Target, a DNA endonuclease I-HmuI-like NUMOD-like domain-containing protein from unclassified Caudoviricetes (possibly one domain of it): MTLPVVGVSIATGERFTYPSIAAACREGGFQDDCVALCVKGLARHHAGFKWHEEGKEDQAPTPSPQVMAVAELRNAGHTNREIAAIMGVSYGQIRVYAARAVVAGLCKSRKKGERV

Starting binder, a nanobody numbered sequentially along its chain rather than by an antibody scheme: DVQLVESGGGLVQAGGSLRLSCAASGFYFRIFPMYWGRQAPGKGREWVSGIEGLLFRTAYASSVKGRFTISRDNAKNTLYLQMNNLKPEDTALYYCVKLKKFLPLSPNFDPDLAYWGQGTQVTVSS

This is the structural model for those sequences.
Amino acid sequence: MTLPVVGVSIATGERFTYPSIAAACREGGFQDDCVALCVKGLARHHAGFKWHEEGKEDQAPTPSPQVMAVAELRNAGHTNREIAAIMGVSYGQIRVYAARAVVAGLCKSRKKGERV
Amino acid sequence: DVQLVESGGGLVQAGGSLRLSCAASGFYFRIFPMYWGRQAPGKGREWVSGIEGLLFRTAYASSVKGRFTISRDNAKNTLYLQMNNLKPEDTALYYCVKLKKFLPLSPNFDPDLAYWGQGTQVTVSS
Repeated sequence: MTLPVVGVSIATGERFTYPSIAAACREGGFQDDCVALCVKGLARHHAGFKWHEEGKEDQAPTPSPQVMAVAELRNAGHTNREIAAIMGVSYGQIRVYAARAVVAGLCKSRKKGERV
Repeated sequence: DVQLVESGGGLVQAGGSLRLSCAASGFYFRIFPMYWGRQAPGKGREWVSGIEGLLFRTAYASSVKGRFTISRDNAKNTLYLQMNNLKPEDTALYYCVKLKKFLPLSPNFDPDLAYWGQGTQVTVSS
């Protein structure tokens, strides 16, 4: 059983299709662990390519793991400053992920005057 | 403080199975990706498997794919590794691993930027 995959060049948009992740490794010299992570949505890209299961390369992107984690912690009642400490990520970056989480409908925006 | 305590290692014949456990504390276990690593005698530390905290997506080193299964129980703060069809080359000290900062699941993390448990020995005889 094989899972065909498509690599889309970030630099040029050129597409390369392989009949399996193993074929991408053998024929293209890519690391199969890294290609697998991209196909699963756990990594953004590998070796200058975005990787997808064939037929899924044009689907809307899934929110990043960071956006998902920030949404979870906000819904648990943590402030953005607390989330920064929990995740070991700068406060400024947490505010970016939180804004993305709100836009994606994963958590609510804060009211004026609410602790941040 | 982050604590990672592995258990379940032992001596097993080739073709056998073991299940490793890691009791985790001192951090928000359920949001962090978690990993198993190993170190064979005389070799460097090697990534084995990882599992995402929220969506439970998994990844495996090619050498263990199809034989090992990573899982987690967020209610018990416990990480597991089911190891089947064990081979002598799987002999190693197995570690539970948590990155110091939140990063997406990745096989290429810097070992010095992670917390490692004390490890549990797995020995596979011919």

The site lay mostly on target helices. The binder's CDR1 covered target Glu72, Leu73 and Ile86, with binder Arg30 forming a salt bridge to Glu72. CDR2 reached target Leu37, Lys40, Leu42 and Met68, while CDR3 lay against Pro65, Gln66, Ala69 and Met87 and also touched Leu37 and Leu42. All structures and effects described here were computed, not measured by experiment.

The first design carried E52R, F102M and P104I, and was probably a far weaker binder than the starting nanobody. Binder Glu52 in CDR2 had rested on target Leu42. In CDR3, Phe102 had covered target Pro65, Gln66, Ala69 and Met87, and Pro104 had touched Gln66. No reliable pose emerged, so the effects of the charge reversal and the two loop changes could not be separated.

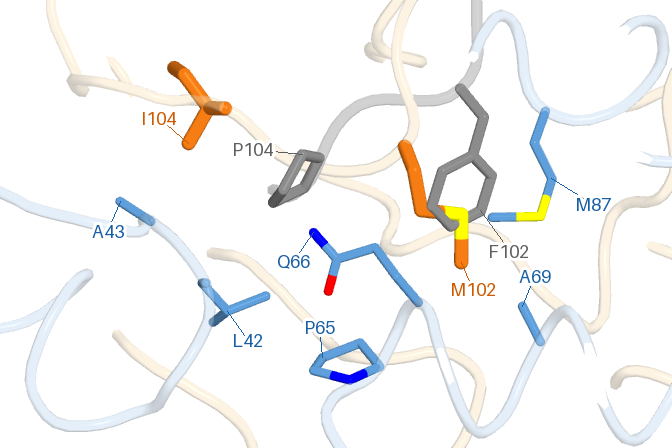
F102M and P104I near target Pro65, Gln66 and Met87, with old side chains in gray, new ones in orange and target residues in blue. Dashes in these pictures mark polar contacts in a single prediction; the text counts only contacts that most of the models share.

Adding L55I, F102L and L105V was expected to weaken binding. Binder Leu102 kept the backbone hydrogen bond to target Met87 but, being smaller than phenylalanine, no longer reached Pro65 or Ala69. Val105 in CDR3 lost target Leu42, although Ile55 in CDR2 gained packing on Pro65 and Met68. The pose shifted, and binder Arg57 and Thr58 lost their hydrogen bonds to target Lys40.

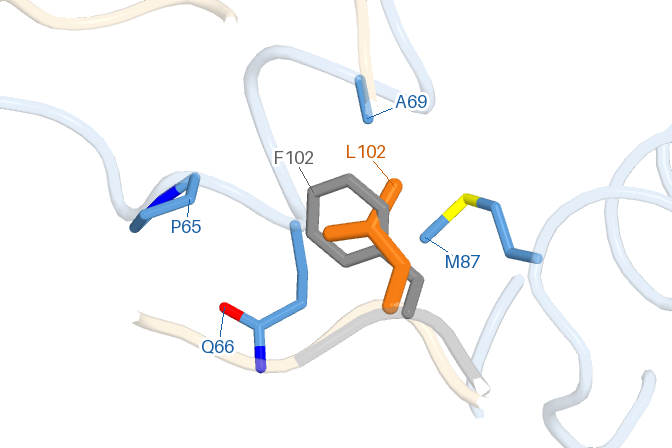
F102L beside target Pro65, Gln66, Ala69 and Met87.

The affinity of the E52L, F102P and P107H design was estimated to be far below that of the working design, still the starting sequence. Its placement was too uncertain to read. Proline lacks both an aromatic ring and a backbone NH, so it plausibly suited binder position 102 poorly, but Glu52 and Pro107, the CDR3 contact with target Leu37, had also been replaced.

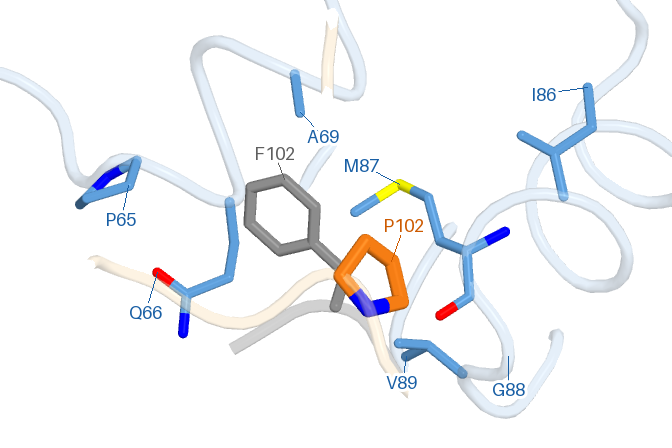
F102P, laid onto the earlier pose, near target Pro65, Ala69 and Met87.

Carrying L105F alone, the binder was probably weaker than the working design. Binder Leu105 had packed against target Leu42, whereas phenylalanine found no stable partner, and both hydrogen bonds to target Lys40 disappeared. The rigid ring may have fitted poorly where a leucine could settle.

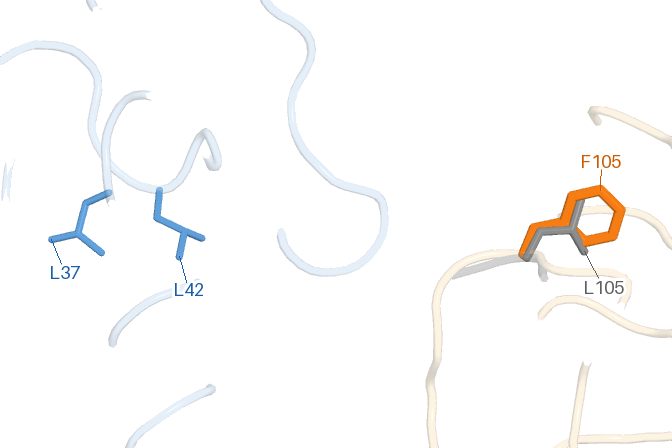
L105F with target Leu37 and Leu42.

Introducing F32R, F102Y and L105T was predicted to make binding much weaker. Each put a polar group on a previously nonpolar binder side chain: Phe32 in CDR1 had grazed target Ile86 and Met87, Phe102 had lain on the Pro65 patch, and Leu105 on Leu42. The cost of burying those groups was a possible cause, though no dependable pose was available to show it.

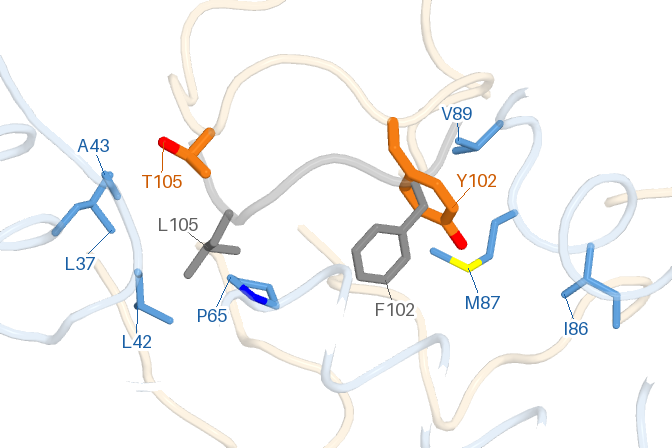
F102Y and L105T, laid onto the earlier pose, near target Leu42, Pro65 and Met87.

The I31M design had a much lower estimated affinity than the working design. Binder Ile31 in CDR1 had packed against target Glu72 and Leu73, and with methionine the complex could not be modelled with confidence. Since both residues are hydrophobic, shape was the likelier problem: a long, flexible chain had replaced a compact, branched one.

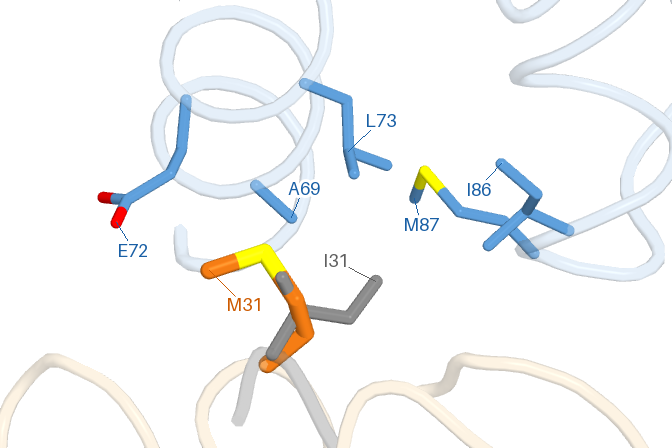
I31M among target Ala69, Glu72, Leu73 and Ile86.

With F32E, the nanobody was probably a weaker binder. Binder Phe32 had only brushed target Ile86 and Met87, but glutamate made no lasting contact at all. CDR2 also lost the Lys40 hydrogen bonds and Leu54's contact with target Ala69. A charge beside this nonpolar surface may have unsettled the neighbouring loop.

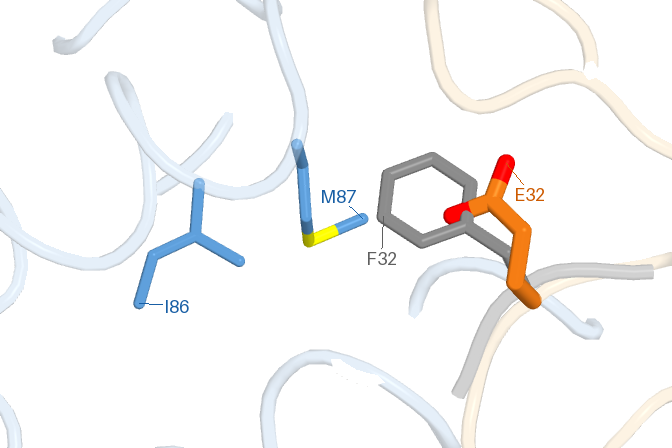
F32E next to target Ile86 and Met87.

Adding Y28M, L54I and F102W was expected to loosen binding. Binder Ile54 and Trp102 kept their predecessors' contacts, while Met28 in CDR1 kept target Leu73 and Ile86 but lost His78. The hydrogen bonds to target Lys40 vanished again. The bulkier tryptophan might have displaced the binder slightly, but no single mutation could be blamed.

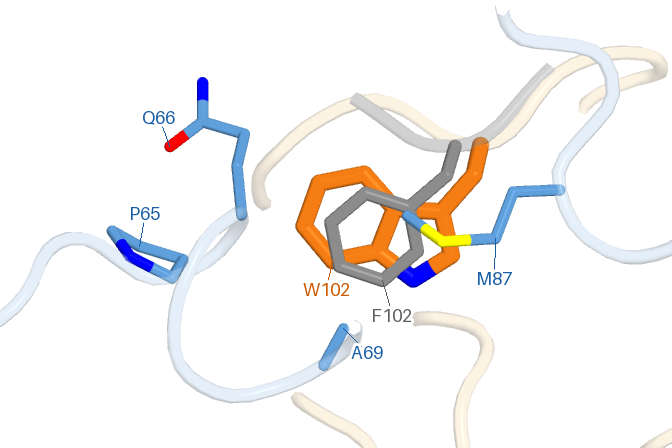
F102W against target Pro65, Gln66, Ala69 and Met87.

For E52R, T58S and P104V together, estimated affinity fell far below that of the working design, and no trustworthy pose was found. Binder Thr58 had bonded to target Lys40 through its backbone, which serine could in principle also do. That made the charge reversal near target Leu42 or the loss of the loop-stiffening proline near Gln66 more plausible causes.

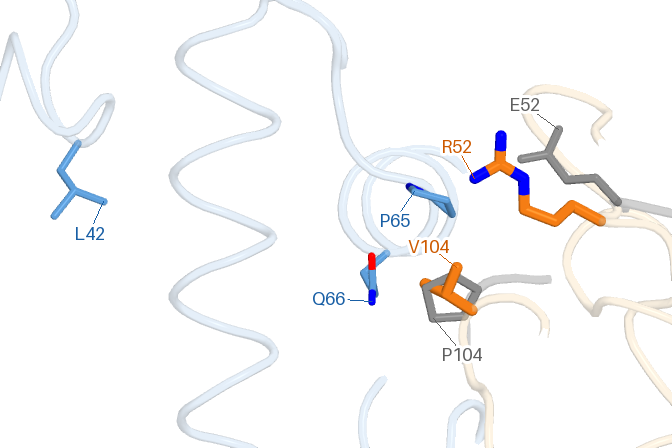
P104V and E52R near target Leu42, Pro65 and Gln66.

Carrying Y28K, the binder was probably about as strong as the working design, and the mutation was not kept. Binder Tyr28 had packed on target Leu73, His78 and Ile86 and hydrogen-bonded to His78. Lysine touched only Ile86, which suggested that the tyrosine's extra contacts contributed little overall.

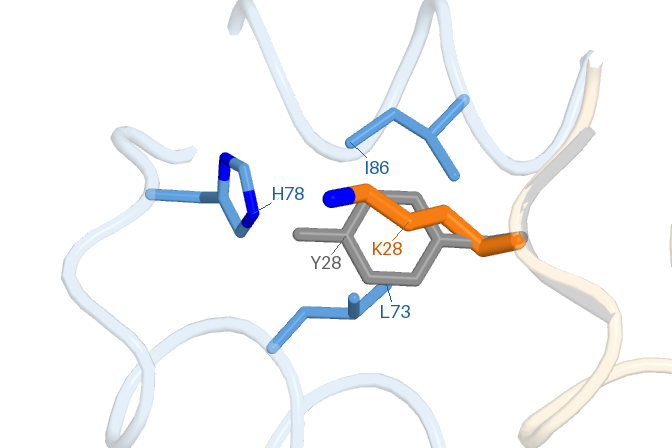
Y28K with target Leu73, His78 and Ile86.

Adding Y28V was predicted to make binding tighter, and this became the working design. Like lysine, binder Val28 touched only target Ile86, so the contacts alone did not explain the gain. A small, branched hydrophobe may have fitted this edge more easily than a ring or a long charged chain.

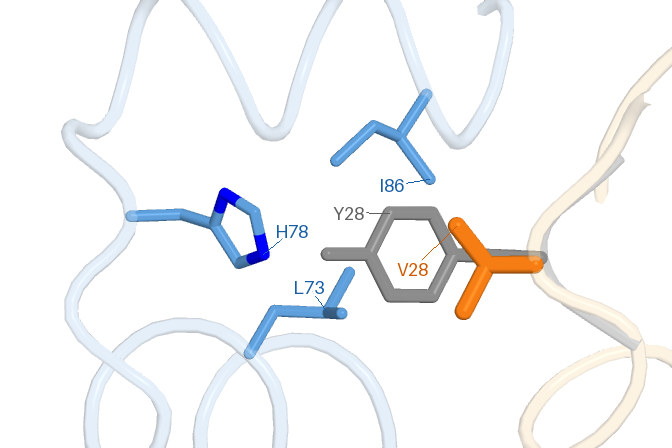
Y28V with target Leu73, His78 and Ile86.

The design adding I31V, K101N and P107F had a higher estimated affinity than the working design, and all three mutations were carried forward. Binder Val31 packed on target Glu72 and Leu73, where Ile31 in the Val28 background had touched only Leu73. In CDR3, Asn101 stayed against target Gly88 and Phe107 against Leu37. A compact branched residue at 31 and a broader nonpolar face at 107 may have helped, but the credit belonged to the set.

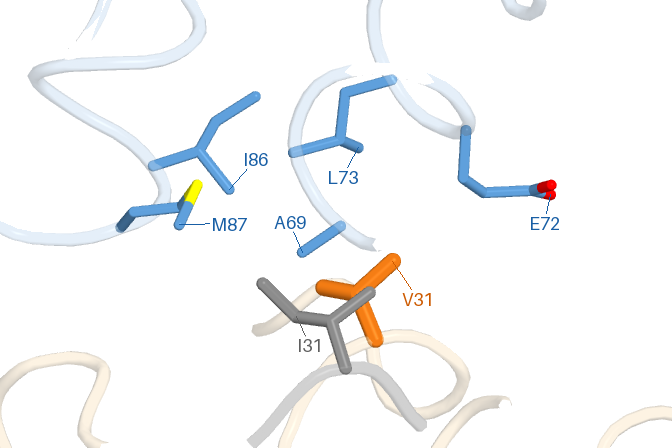
I31V among target Ala69, Glu72, Leu73 and Ile86.

With N101K, L103G and F107P, the nanobody was probably weaker than the new working design. Restored binder Lys101 still touched target Gly88, but Pro107 did not hold Leu37. Neither leucine nor glycine at 103 made steady contact, although glycine could have loosened CDR3, where Pro104 lost target Gln66. With this third change present, the two reversions were not tested cleanly.

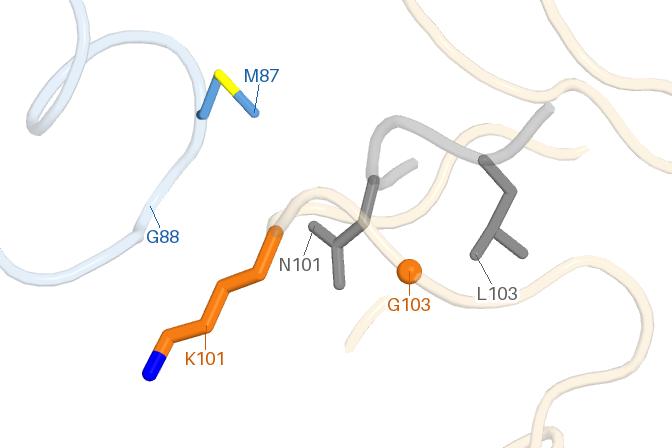
N101K and L103G near target Met87 and Gly88.

Introducing F102Y by itself was expected to weaken binding. Binder Tyr102 kept most of the phenylalanine's contacts, but traded packing on target Pro65 for a hydrogen bond to its backbone, and binder Phe32 lost Ile86. The new bond apparently did not repay the cost of fitting a hydroxyl into this largely nonpolar patch.

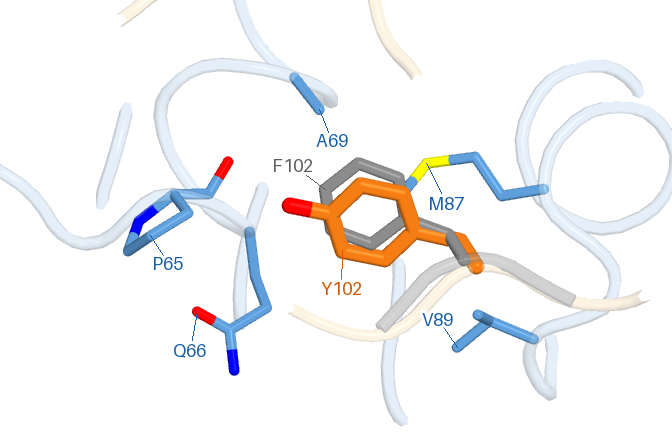
F102Y beside target Pro65, Gln66, Ala69 and Met87.

The affinity of the P33D, R57S and F107D design was estimated to be far lower than the working design's. Binder Ser57 lost arginine's hydrogen bond to the target Lys40 backbone, presumably for lack of reach, and Asp107 lost the hydrophobic contact with Leu37. Position 33 in CDR1 had no steady contact before or after, so any effect there was probably indirect.

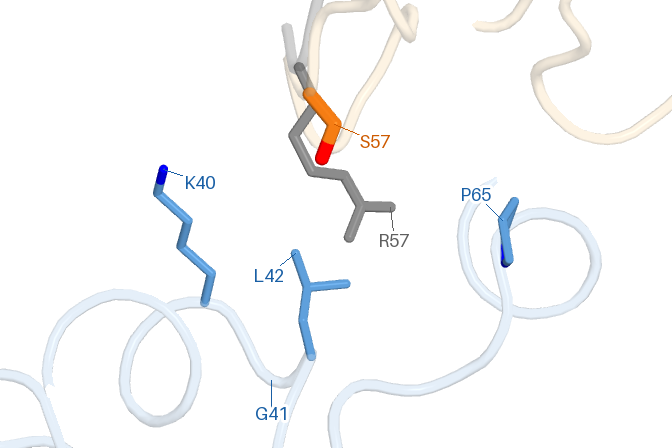
R57S near target Lys40, Gly41 and Leu42.

Carrying R30Y, F32R and P104Y, the binder was probably much weaker, and its pose was unresolved. Tyrosine could not replace binder Arg30's salt bridge to target Glu72. Arg32 brought charge where phenylalanine had packed on target Ile86, and Tyr104 added bulk where proline had met Pro65 and Gln66. Any of these could have contributed.

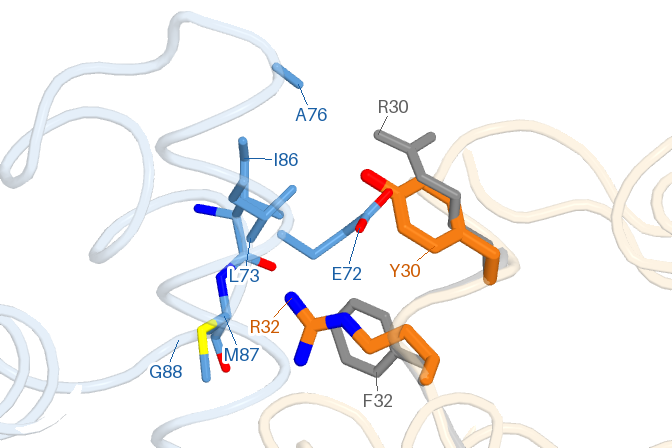
R30Y and F32R, laid onto the earlier pose, near target Glu72, Leu73 and Ile86.

Adding E52V alone was predicted to weaken binding greatly. Binder Glu52 had made only glancing contact with target Leu42 and Pro65, yet the pose shifted and Val52 ended up against target Glu14, outside the site. Such light contacts did not account for so large an effect, and the glutamate may instead have helped organize the binding loops.

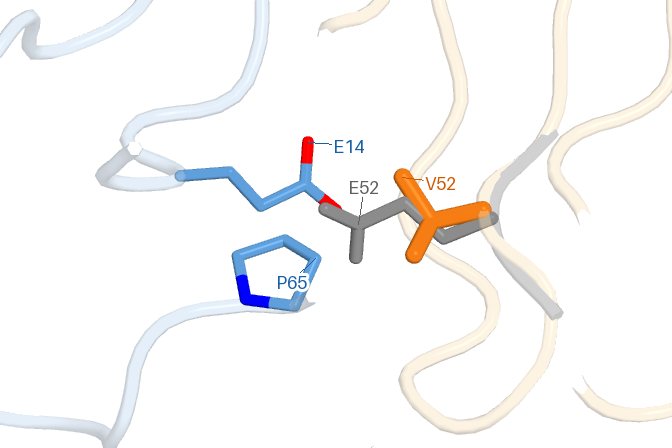
E52V with target Glu14 and Pro65, the old binder laid onto the new pose.

The V28T, R57A and N101Y design had a far lower estimated affinity than the working design. Binder Thr28, shaped like valine but more polar, kept target Leu73 and lost Ile86. Ala57 could not hydrogen-bond to the Lys40 backbone as arginine had, while Tyr101 still touched Gly88. The two lost interactions were plausible causes, though neither was isolated.

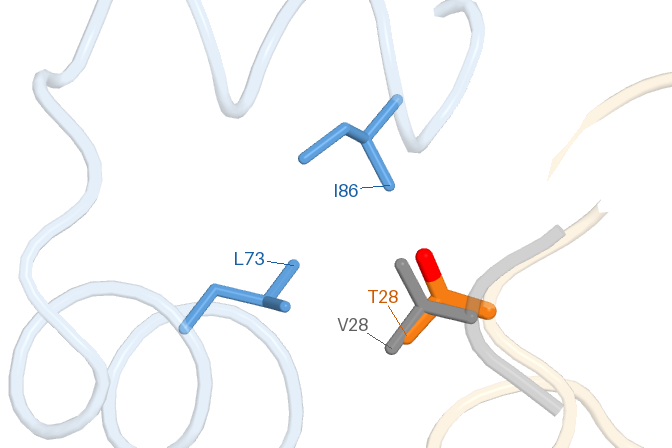
V28T beside target Leu73 and Ile86.

The best design overall therefore carried Y28V, I31V, K101N and P107F. It was predicted to bind better than the starting nanobody, with moderate confidence in its modelled interface.

Final sequence: DVQLVESGGGLVQAGGSLRLSCAASGFVFRVFPMYWGRQAPGKGREWVSGIEGLLFRTAYASSVKGRFTISRDNAKNTLYLQMNNLKPEDTALYYCVKLKNFLPLSFNFDPDLAYWGQGTQVTVSS

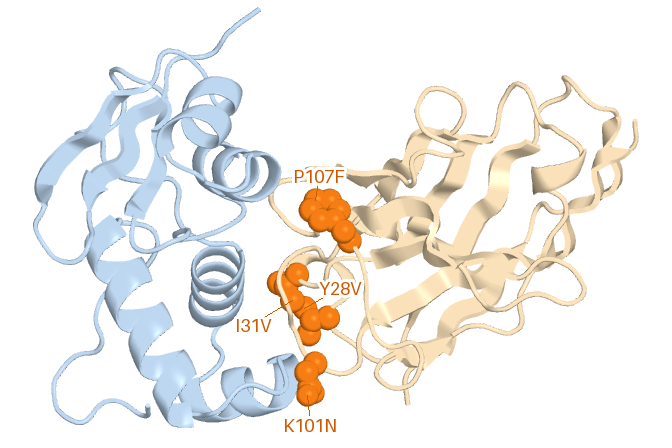
The final complex, with the target in pale blue, the binder in pale orange and the side chains that differ from the start as orange spheres.

For this target, the predictions favored compact hydrophobes in CDR1, with binder Val28 and Val31 against target Leu73, Val28 and Phe32 against Ile86, and Arg30 paired with Glu72. In CDR3 they favored Phe102 across target Pro65, Gln66, Ala69 and Met87, with a backbone hydrogen bond to Met87, flanked by Asn101 on Gly88 and Pro104 on Pro65 and Gln66, with Phe107 on Leu37. In CDR2, binder Leu54 and Leu55 covered target Met68, and Arg57 reached the Lys40 backbone through a hydrogen bond that many designs predicted to be weaker had lost. Glu52 appeared worth keeping despite its slight contact. The support for positions 30, 54, 55, 57, 101, 104 and 107 came only from contacts and combined mutations. Single mutations argued more directly against a long methionine at 31, a negative charge at 32, valine at 52, an added hydroxyl at 102 and a phenyl ring at 105.